# Editing a nanobody against UPF0235 protein A2Y70_05550

The target was the bacterial UPF0235 protein A2Y70_05550.

Target sequence: MATLLTVKVQPRAKAPGVEKLGPGVFRVRVVAAPEKGRANREVAERLAEYLDVPPSRLTLVRGAASSHKKFRLEP

Starting nanobody, numbered sequentially along the chain: QLQLVESGGGLVQAGGSMRLSCAASRNIRSLRMGWHRQAPGKQRELVAKIISGATTYADSVKGRFTISRDNTKNTVYLQMNSLKVEDTAVYYCAALERSTLDKYWGQGTQVTVSS

In silico complex, binder last:
């Protein structure tokens, strides 16, 4: 079963990282500016690293242009 | 709750070897374990991780560092060989609980490589 993860993005962070805020909810701080493409790629990379999965296991399914995103984590 | 305690750090000459240990306060069989490091003024970076026996290494340490674990001792190791001055950093043990996606960190152990 795929798991849906809620992600709150903080761009332009001096101290990038991932913090769990609650069940299935994470804050991802990224260095990239909030421009689409770049921030979204960094968010996925950092979240995959936190979860110890290949980035291909994560799919951005909602919120590409929003600081509030949903990712699907494939089994 | 999970506590992680690193040990084995210290001063070593370039070209030398050192083994770090990370003792966990409970069973580690279900945990994804790894080592990270942070040099002064730098961001923390992944060094090595071990997931169900499969190992992954940062390019900068491949062939020199080896991660392993002993589930009976609830301990993860990092064997560091052919050490370089640029390996100088605080080394942190990390664990991910797969069922909750909680991440845990140790307090770190200093490794200093002198020329």
């Amino acid at each position: 079963m795929a798991t849906l993860l809620t992600v709150k993005v903080q761009p332009r962070a001096k101290a990038p990282g991932v913090e769990k805020l609650g069940p299935g909810v994470f804050r991802v701080r990224v260095v990239a500016a909030p421009e689409k493409g770049r921030a979204n790629r960094e968010v996925a990379e950092r979240l995959a690293e936190y979860l110890d999965v290949p980035p291909s296991r994560l799919t951005l399914v909602r919120g590409a242009a929003s600081s509030h995103k949903k990712f699907r984590l494939e089994p | 709750q999970l506590q992680l305690v690193e040990s084995g750090g210290g001063l070593v000459q370039a070209g030398g070897s050192m083994r770090l240990s990370c003792a966990a306060s409970r069973n580690i069989r279900s945990l994804r374990m790894g080592w990270h490091r942070q040099a002064p003024g730098k961001q923390r970076e992944l060094v090595a991780k071990i997931i169900s026996g499969a190992t992954t290494y940062a390019d900068s340490v491949k062939g020199r560092f080896t991660i392993s674990r002993d589930n009976t001792k609830n301990t993860v190791y990092l064997q560091m060989n052919s050490l370089k001055v640029e390996d100088t950093a605080v080394y942190y043990c990390a664990a991910l609980e797969r069922s909750t996606l909680d991440k845990y960190w140790g307090q770190g152990t200093q490794v200093t490589v002198s020329s």

Every structure and every effect on binding described here came from computation, not from an experiment.

1. The first variant combined R32→W in the binder's CDR1 with L96→H and K103→I in CDR3. Predicted binding was far weaker. In the starting design, R32 hydrogen-bonded to the backbone of target L51, L96 rested against that same leucine, and K103 both packed against and hydrogen-bonded to target Y50. The variant could not be placed reliably on the target, and no single edit could be blamed. The starting design remained the parent sequence.

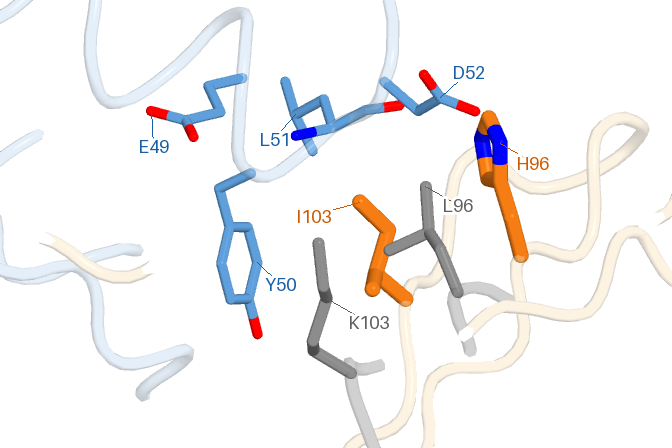
K103→I and L96→H beside target E49, Y50, L51 and D52, with old side chains in gray, new ones in orange and target residues in blue. These views use one predicted model apiece and draw its polar contacts as dashes; a bond that most other predictions lack is treated as absent in the text.

2. R32→T in CDR1 came with G53→T and T56→D in CDR2. Predicted binding was far stronger, and this became the parent sequence. T32 gave up arginine's hydrogen bond to the target L51 backbone and lay against target D52, while binder framework residue H36 gained hydrogen bonds to target E49 and D52 and packed against E49. Neither CDR2 position had a steady contact before or after. A shorter residue at 32 may have let the framework settle closer, though this variant alone could not separate the edits.

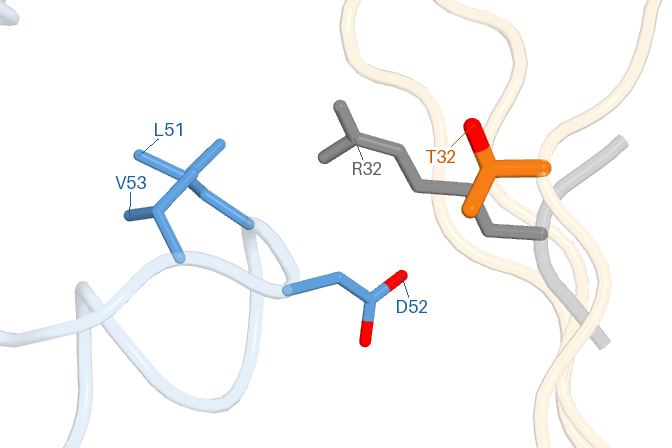
R32→T with target L51, D52 and V53.

3. Together, T32→R and the CDR3 edits T100→R and L101→V were predicted to be very harmful. In the parent sequence, T32 touched target D52, the backbone of T100 hydrogen-bonded to target K20, and L101 nestled against target F26 and L51. No dependable complex emerged for the variant. Arginine near a target lysine could be repelled, and valine might fall short of the hydrophobic patch, but neither effect was isolated.

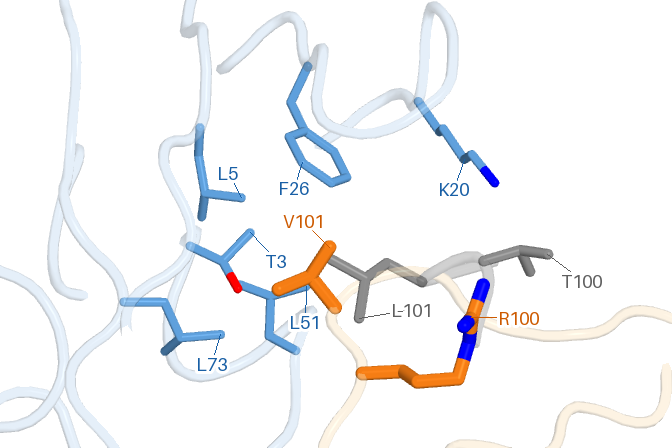
L101→V and T100→R near target L5, K20, F26 and L51.

4. The single edit A54→S, in CDR2, left predicted binding essentially unchanged. Neither alanine nor serine made a lasting contact with the target, so the added hydroxyl presumably had no partner across the interface. The parent sequence kept A54.

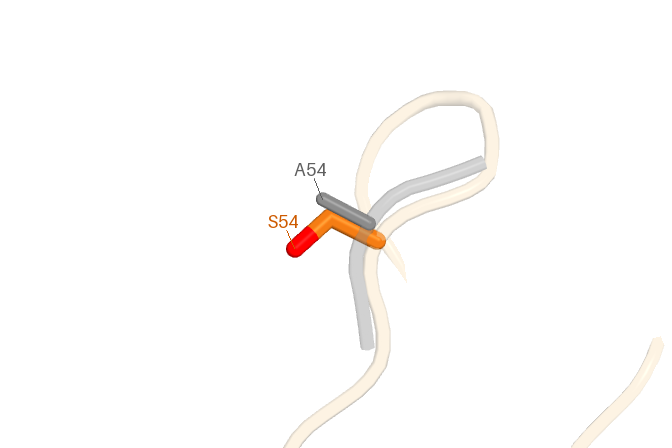
A54→S, with no target residue close enough to be drawn.

5. This variant carried T100→M, D102→N and K103→I, all in CDR3. Predicted binding was greatly reduced. Binder D102 had formed a salt bridge with target K20. K103 had formed another with target D52, besides packing against target Y50 and hydrogen-bonding to the target backbone at E49 and Y50. The variant's position on the target was uncertain, but removing the binder's half of both charge pairs was a plausible cause of the loss.

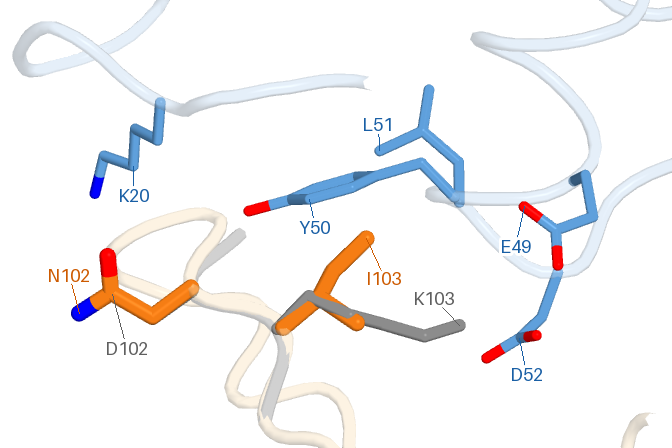
K103→I and D102→N, laid onto the parent sequence's pose, near target K20, E49, Y50 and D52.

6. The neighboring CDR3 edits L101→Y, D102→E and K103→F were predicted to be strongly deleterious as a set. They replaced the leucine that met target F26 and L51, the aspartate paired with target K20, and the lysine paired with target D52. The modelling gave no trustworthy arrangement from which to read new contacts. Glutamate kept the negative charge, which made the two bulky rings tempting suspects, although its extra length could also have mattered.

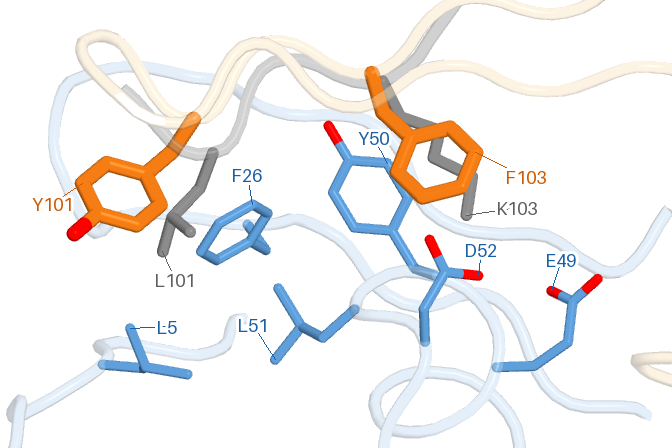
L101→Y and K103→F, superimposed on the parent sequence's pose, with target F26, Y50, L51 and D52.

7. With L101→I alone, predicted binding was much weaker. The binder's leucine had packed against target F26 and L51 while its backbone hydrogen-bonded to target Y50, whereas the isoleucine variant found no convincing fit. The two side chains have the same size and similar hydrophobicity, but isoleucine branches closer to the backbone. That suggested the patch depended on leucine's shape, or on the loop conformation it allowed.

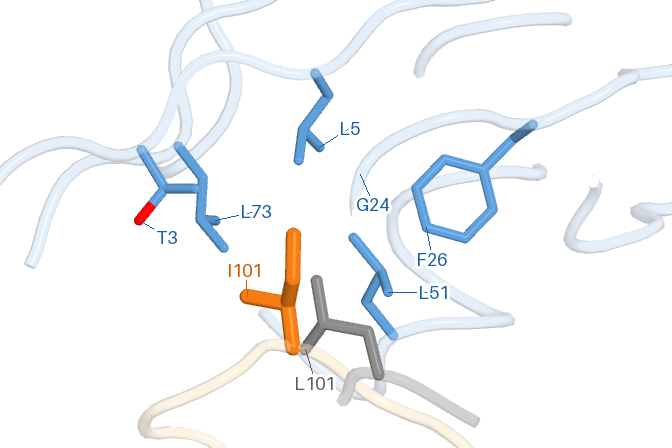
L101→I among target L5, F26, L51 and L73.

8. Next, T32→R was joined by R98→F and L101→G in CDR3. The combination was predicted to be highly harmful. Binder R98 had no stable target contact to lose, but T32 had touched target D52, and glycine removed the whole side chain that had met target F26 and L51. The variant had no well-defined binding mode. Lost packing and a floppier loop were reasonable explanations, though the other two edits may have contributed.

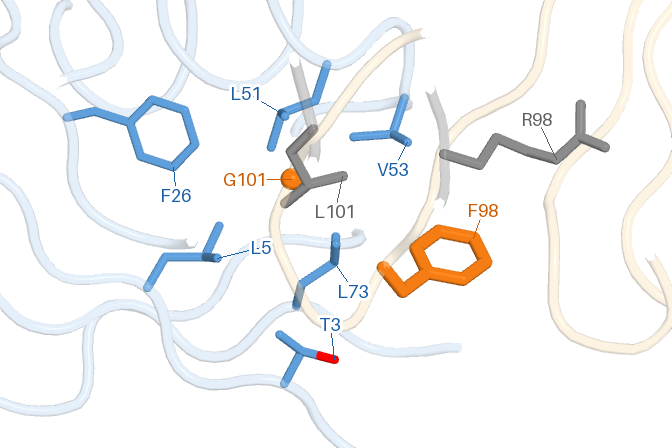
L101→G and R98→F near target L5, F26, L51 and V53.

9. One edit fell in each CDR: R29→G, I51→Y and R98→F. Predicted binding was sharply reduced. None of these binder positions had held a steady target contact in the parent sequence, and the variant could not be positioned with confidence, so the contacts did not explain the result. An indirect effect on loop shape was possible.

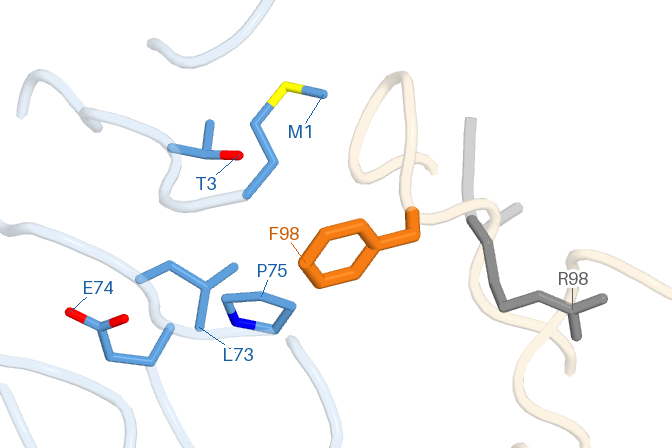
R98→F with target M1, T3, L73, E74 and P75.

10. K103→R exchanged one positive CDR3 residue for another, and predicted binding was weaker. Arginine kept the salt bridge to target D52 and the packing and hydrogen bonds with target Y50, but lacked lysine's bond to the target E49 backbone. Elsewhere, binder H36 lost its hold on target E49, and binder Q43 no longer touched target R46. The larger charged group may have disturbed how the neighboring framework sat on the target.

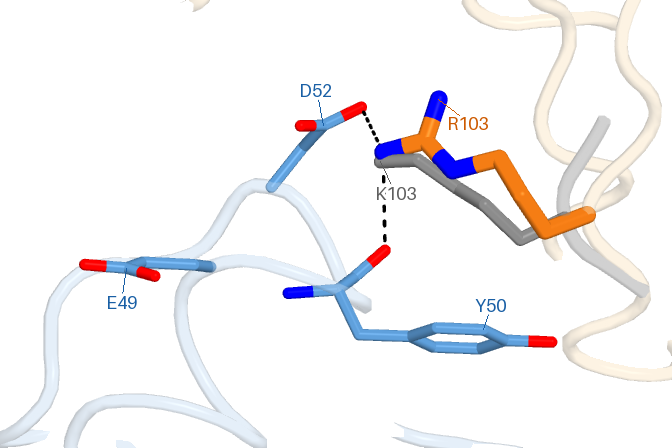
K103→R beside target E49, Y50 and D52.

11. On its own, T32→R restored the starting CDR1 residue and was predicted to be strongly deleterious. Arginine recovered its hydrogen bond to the target L51 backbone in place of threonine's packing against target D52. Meanwhile, binder H36 parted from target E49, and binder Q43 from target R46. Because both CDR2 edits were still present, this showed that T32 itself mattered to the prediction, perhaps by leaving room for the framework to reach the target helix.

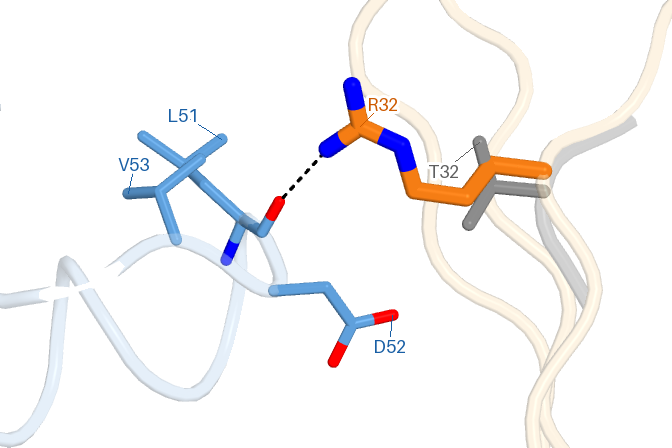
T32→R next to target L51, D52 and V53.

12. E97→N removed a negative charge from CDR3. Predicted binding was improved, and the variant became the parent sequence. Neither residue made a persistent contact with the target, so direct contacts offered no explanation. Losing a negative charge might have eased the approach to a surface bearing target E49 and D52, or asparagine might have suited the loop's conformation.

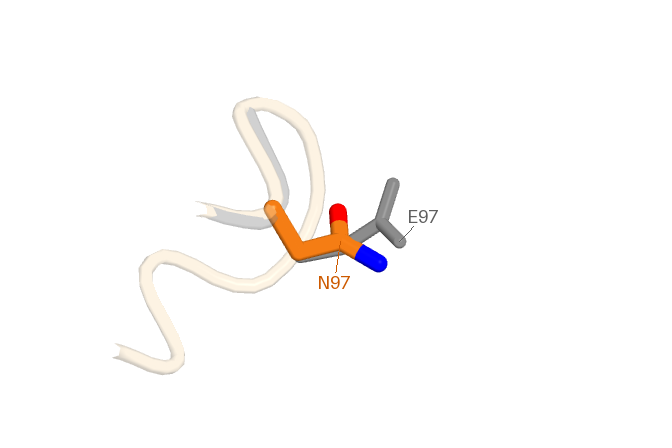
E97→N, with no target residue near enough to appear.

13. K103→R was then made in the parent sequence carrying N97, where predicted binding was far weaker. Arginine retained lysine's interactions with target Y50 and D52 and even added a hydrogen bond to the target E49 backbone, but binder framework residue L46 lost its packing against target D52. The local contacts hardly accounted for so large a drop. In both backgrounds, however, arginine came with lost framework contacts, suggesting that size mattered here as well as charge.

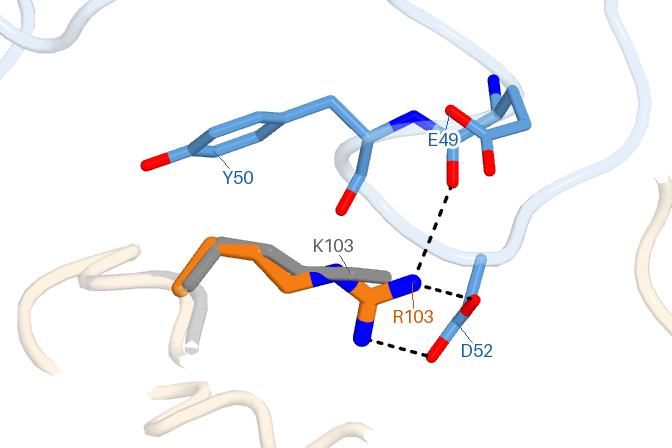
K103→R with target E49, Y50 and D52.

14. The CDR3 edit L96→D was predicted to be severely harmful. Leucine had made a hydrophobic contact with target L51, and with aspartate no reliable complex was obtained. A short, charged side chain is costly to bury against a leucine, and the negative charge of nearby target D52 may have added to the penalty.

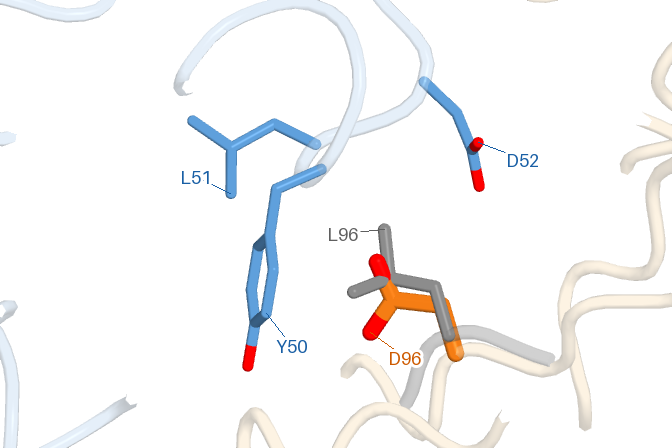
L96→D, laid onto the parent sequence's pose, beside target Y50, L51 and D52.

15. At the same position, L96→P greatly reduced predicted binding. Proline lay against target D52 instead of L51, and the nanobody shifted on the target. Binder T32 gained a hydrogen bond to target D52, and binder Q43 gained packing and a hydrogen bond with target R29, but binder H36 lost its contacts with target E49 and D52. The new interactions apparently did not repay the loss of the old ones, and proline's rigid backbone may also have reshaped CDR3.

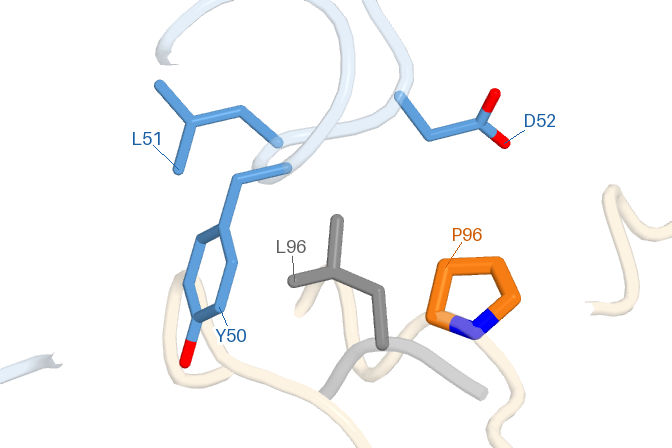
L96→P near target Y50, L51 and D52.

16. K49→L in CDR2 accompanied L96→H and K103→Q in CDR3. For this trio, predicted binding was much weaker. Binder K49 had hydrogen-bonded to the backbone of target D52, K103 had paired with that residue's charge, and L96 had leaned on target L51. The variant's placement was too uncertain to interpret. Removing two lysines near an acidic residue while making a hydrophobic contact more polar could have hurt in several ways at once.

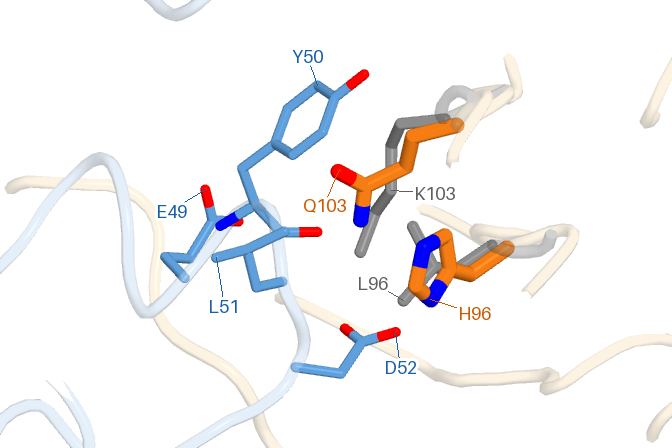
K103→Q and L96→H, overlaid on the parent sequence's pose, with target E49, Y50, L51 and D52.

17. A variant with L96→S, L101→K and D102→R in CDR3 was predicted to be highly deleterious. In the parent sequence, both leucines met target L51, L101 also met target F26, and D102 formed a salt bridge with target K20. No credible bound structure emerged after the edits. They put polar groups at hydrophobic positions and a positive charge opposite a lysine, any of which might have been responsible.

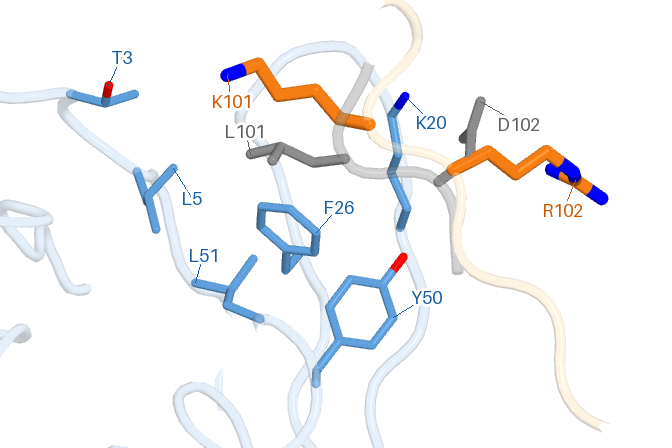
L101→K and D102→R, placed on the parent sequence's pose, near target K20, F26, Y50 and L51.

18. T32→R was made alone again, now alongside N97. Predicted binding was markedly reduced. This time arginine kept the packing against target D52 and added its hydrogen bond to the target L51 backbone, yet binder Q43 again lost contact with target R46. As in variant 11, a local hydrogen bond seemed to come at the expense of the wider fit, and the parent sequence kept T32.

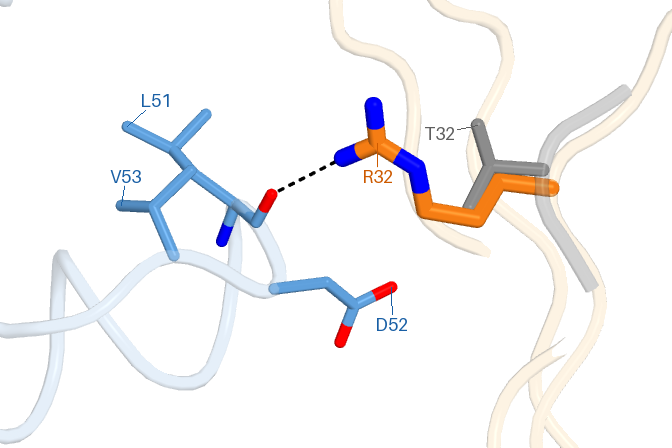
T32→R alongside target L51, D52 and V53.

The best design overall was variant 12, which carried R32→T, G53→T, T56→D and E97→N. Its predicted binding was far stronger than that of the starting nanobody, and its interface was modelled with confidence.

Final sequence: QLQLVESGGGLVQAGGSMRLSCAASRNIRSLTMGWHRQAPGKQRELVAKIISTATDYADSVKGRFTISRDNTKNTVYLQMNSLKVEDTAVYYCAALNRSTLDKYWGQGTQVTVSS

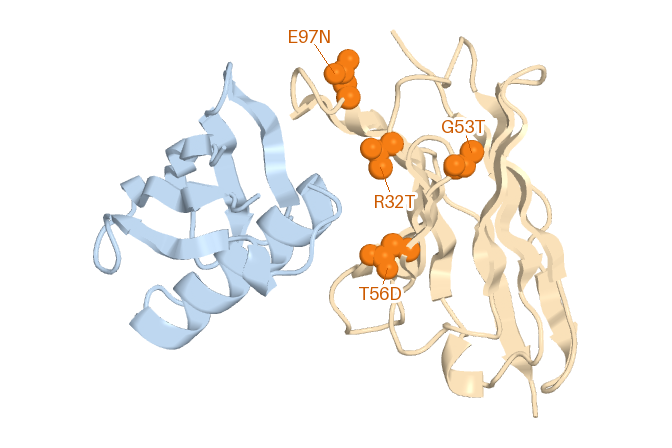
The whole final complex, with the target in pale blue, the binder in pale orange and the side chains that differ from the start as orange spheres.

The predictions favored a binder that gripped the target's helix end at E49, Y50 and L51, along with the adjoining loop residue D52 and the strand residues K20 and F26. CDR3 supplied much of that grip. Leucines at binder positions 96 and 101 covered target L51, with L101 also reaching target F26. An aspartate at 102 paired with target K20, and a lysine at 103 lay along target Y50 while pairing with target D52. The backbones of binder T100, L101 and K103 added hydrogen bonds. T100 and D102 were never edited alone, so their side-chain requirements were less certain.

The predictions also favored a compact threonine at binder position 32 and, for unclear reasons, asparagine over glutamate at 97. The framework formed a substantial part of the modelled interface: binder H36, R44 and W105 met target E49, binder Q43 met target R46, and binder H36 and L46 joined CDR2's K49 around target D52. The contributions of binder T53 and D56 were not isolated.

The edits to avoid, by these predictions, were arginine at binder position 32 or 103, aspartate or proline at 96, and even isoleucine at 101. Combinations that stripped CDR3 of its leucines or charge pairs also fared poorly. Similar chemistry did not guarantee a similar fit, and an extra hydrogen bond at the edited residue was no sign of stronger predicted binding when framework contacts were lost with it.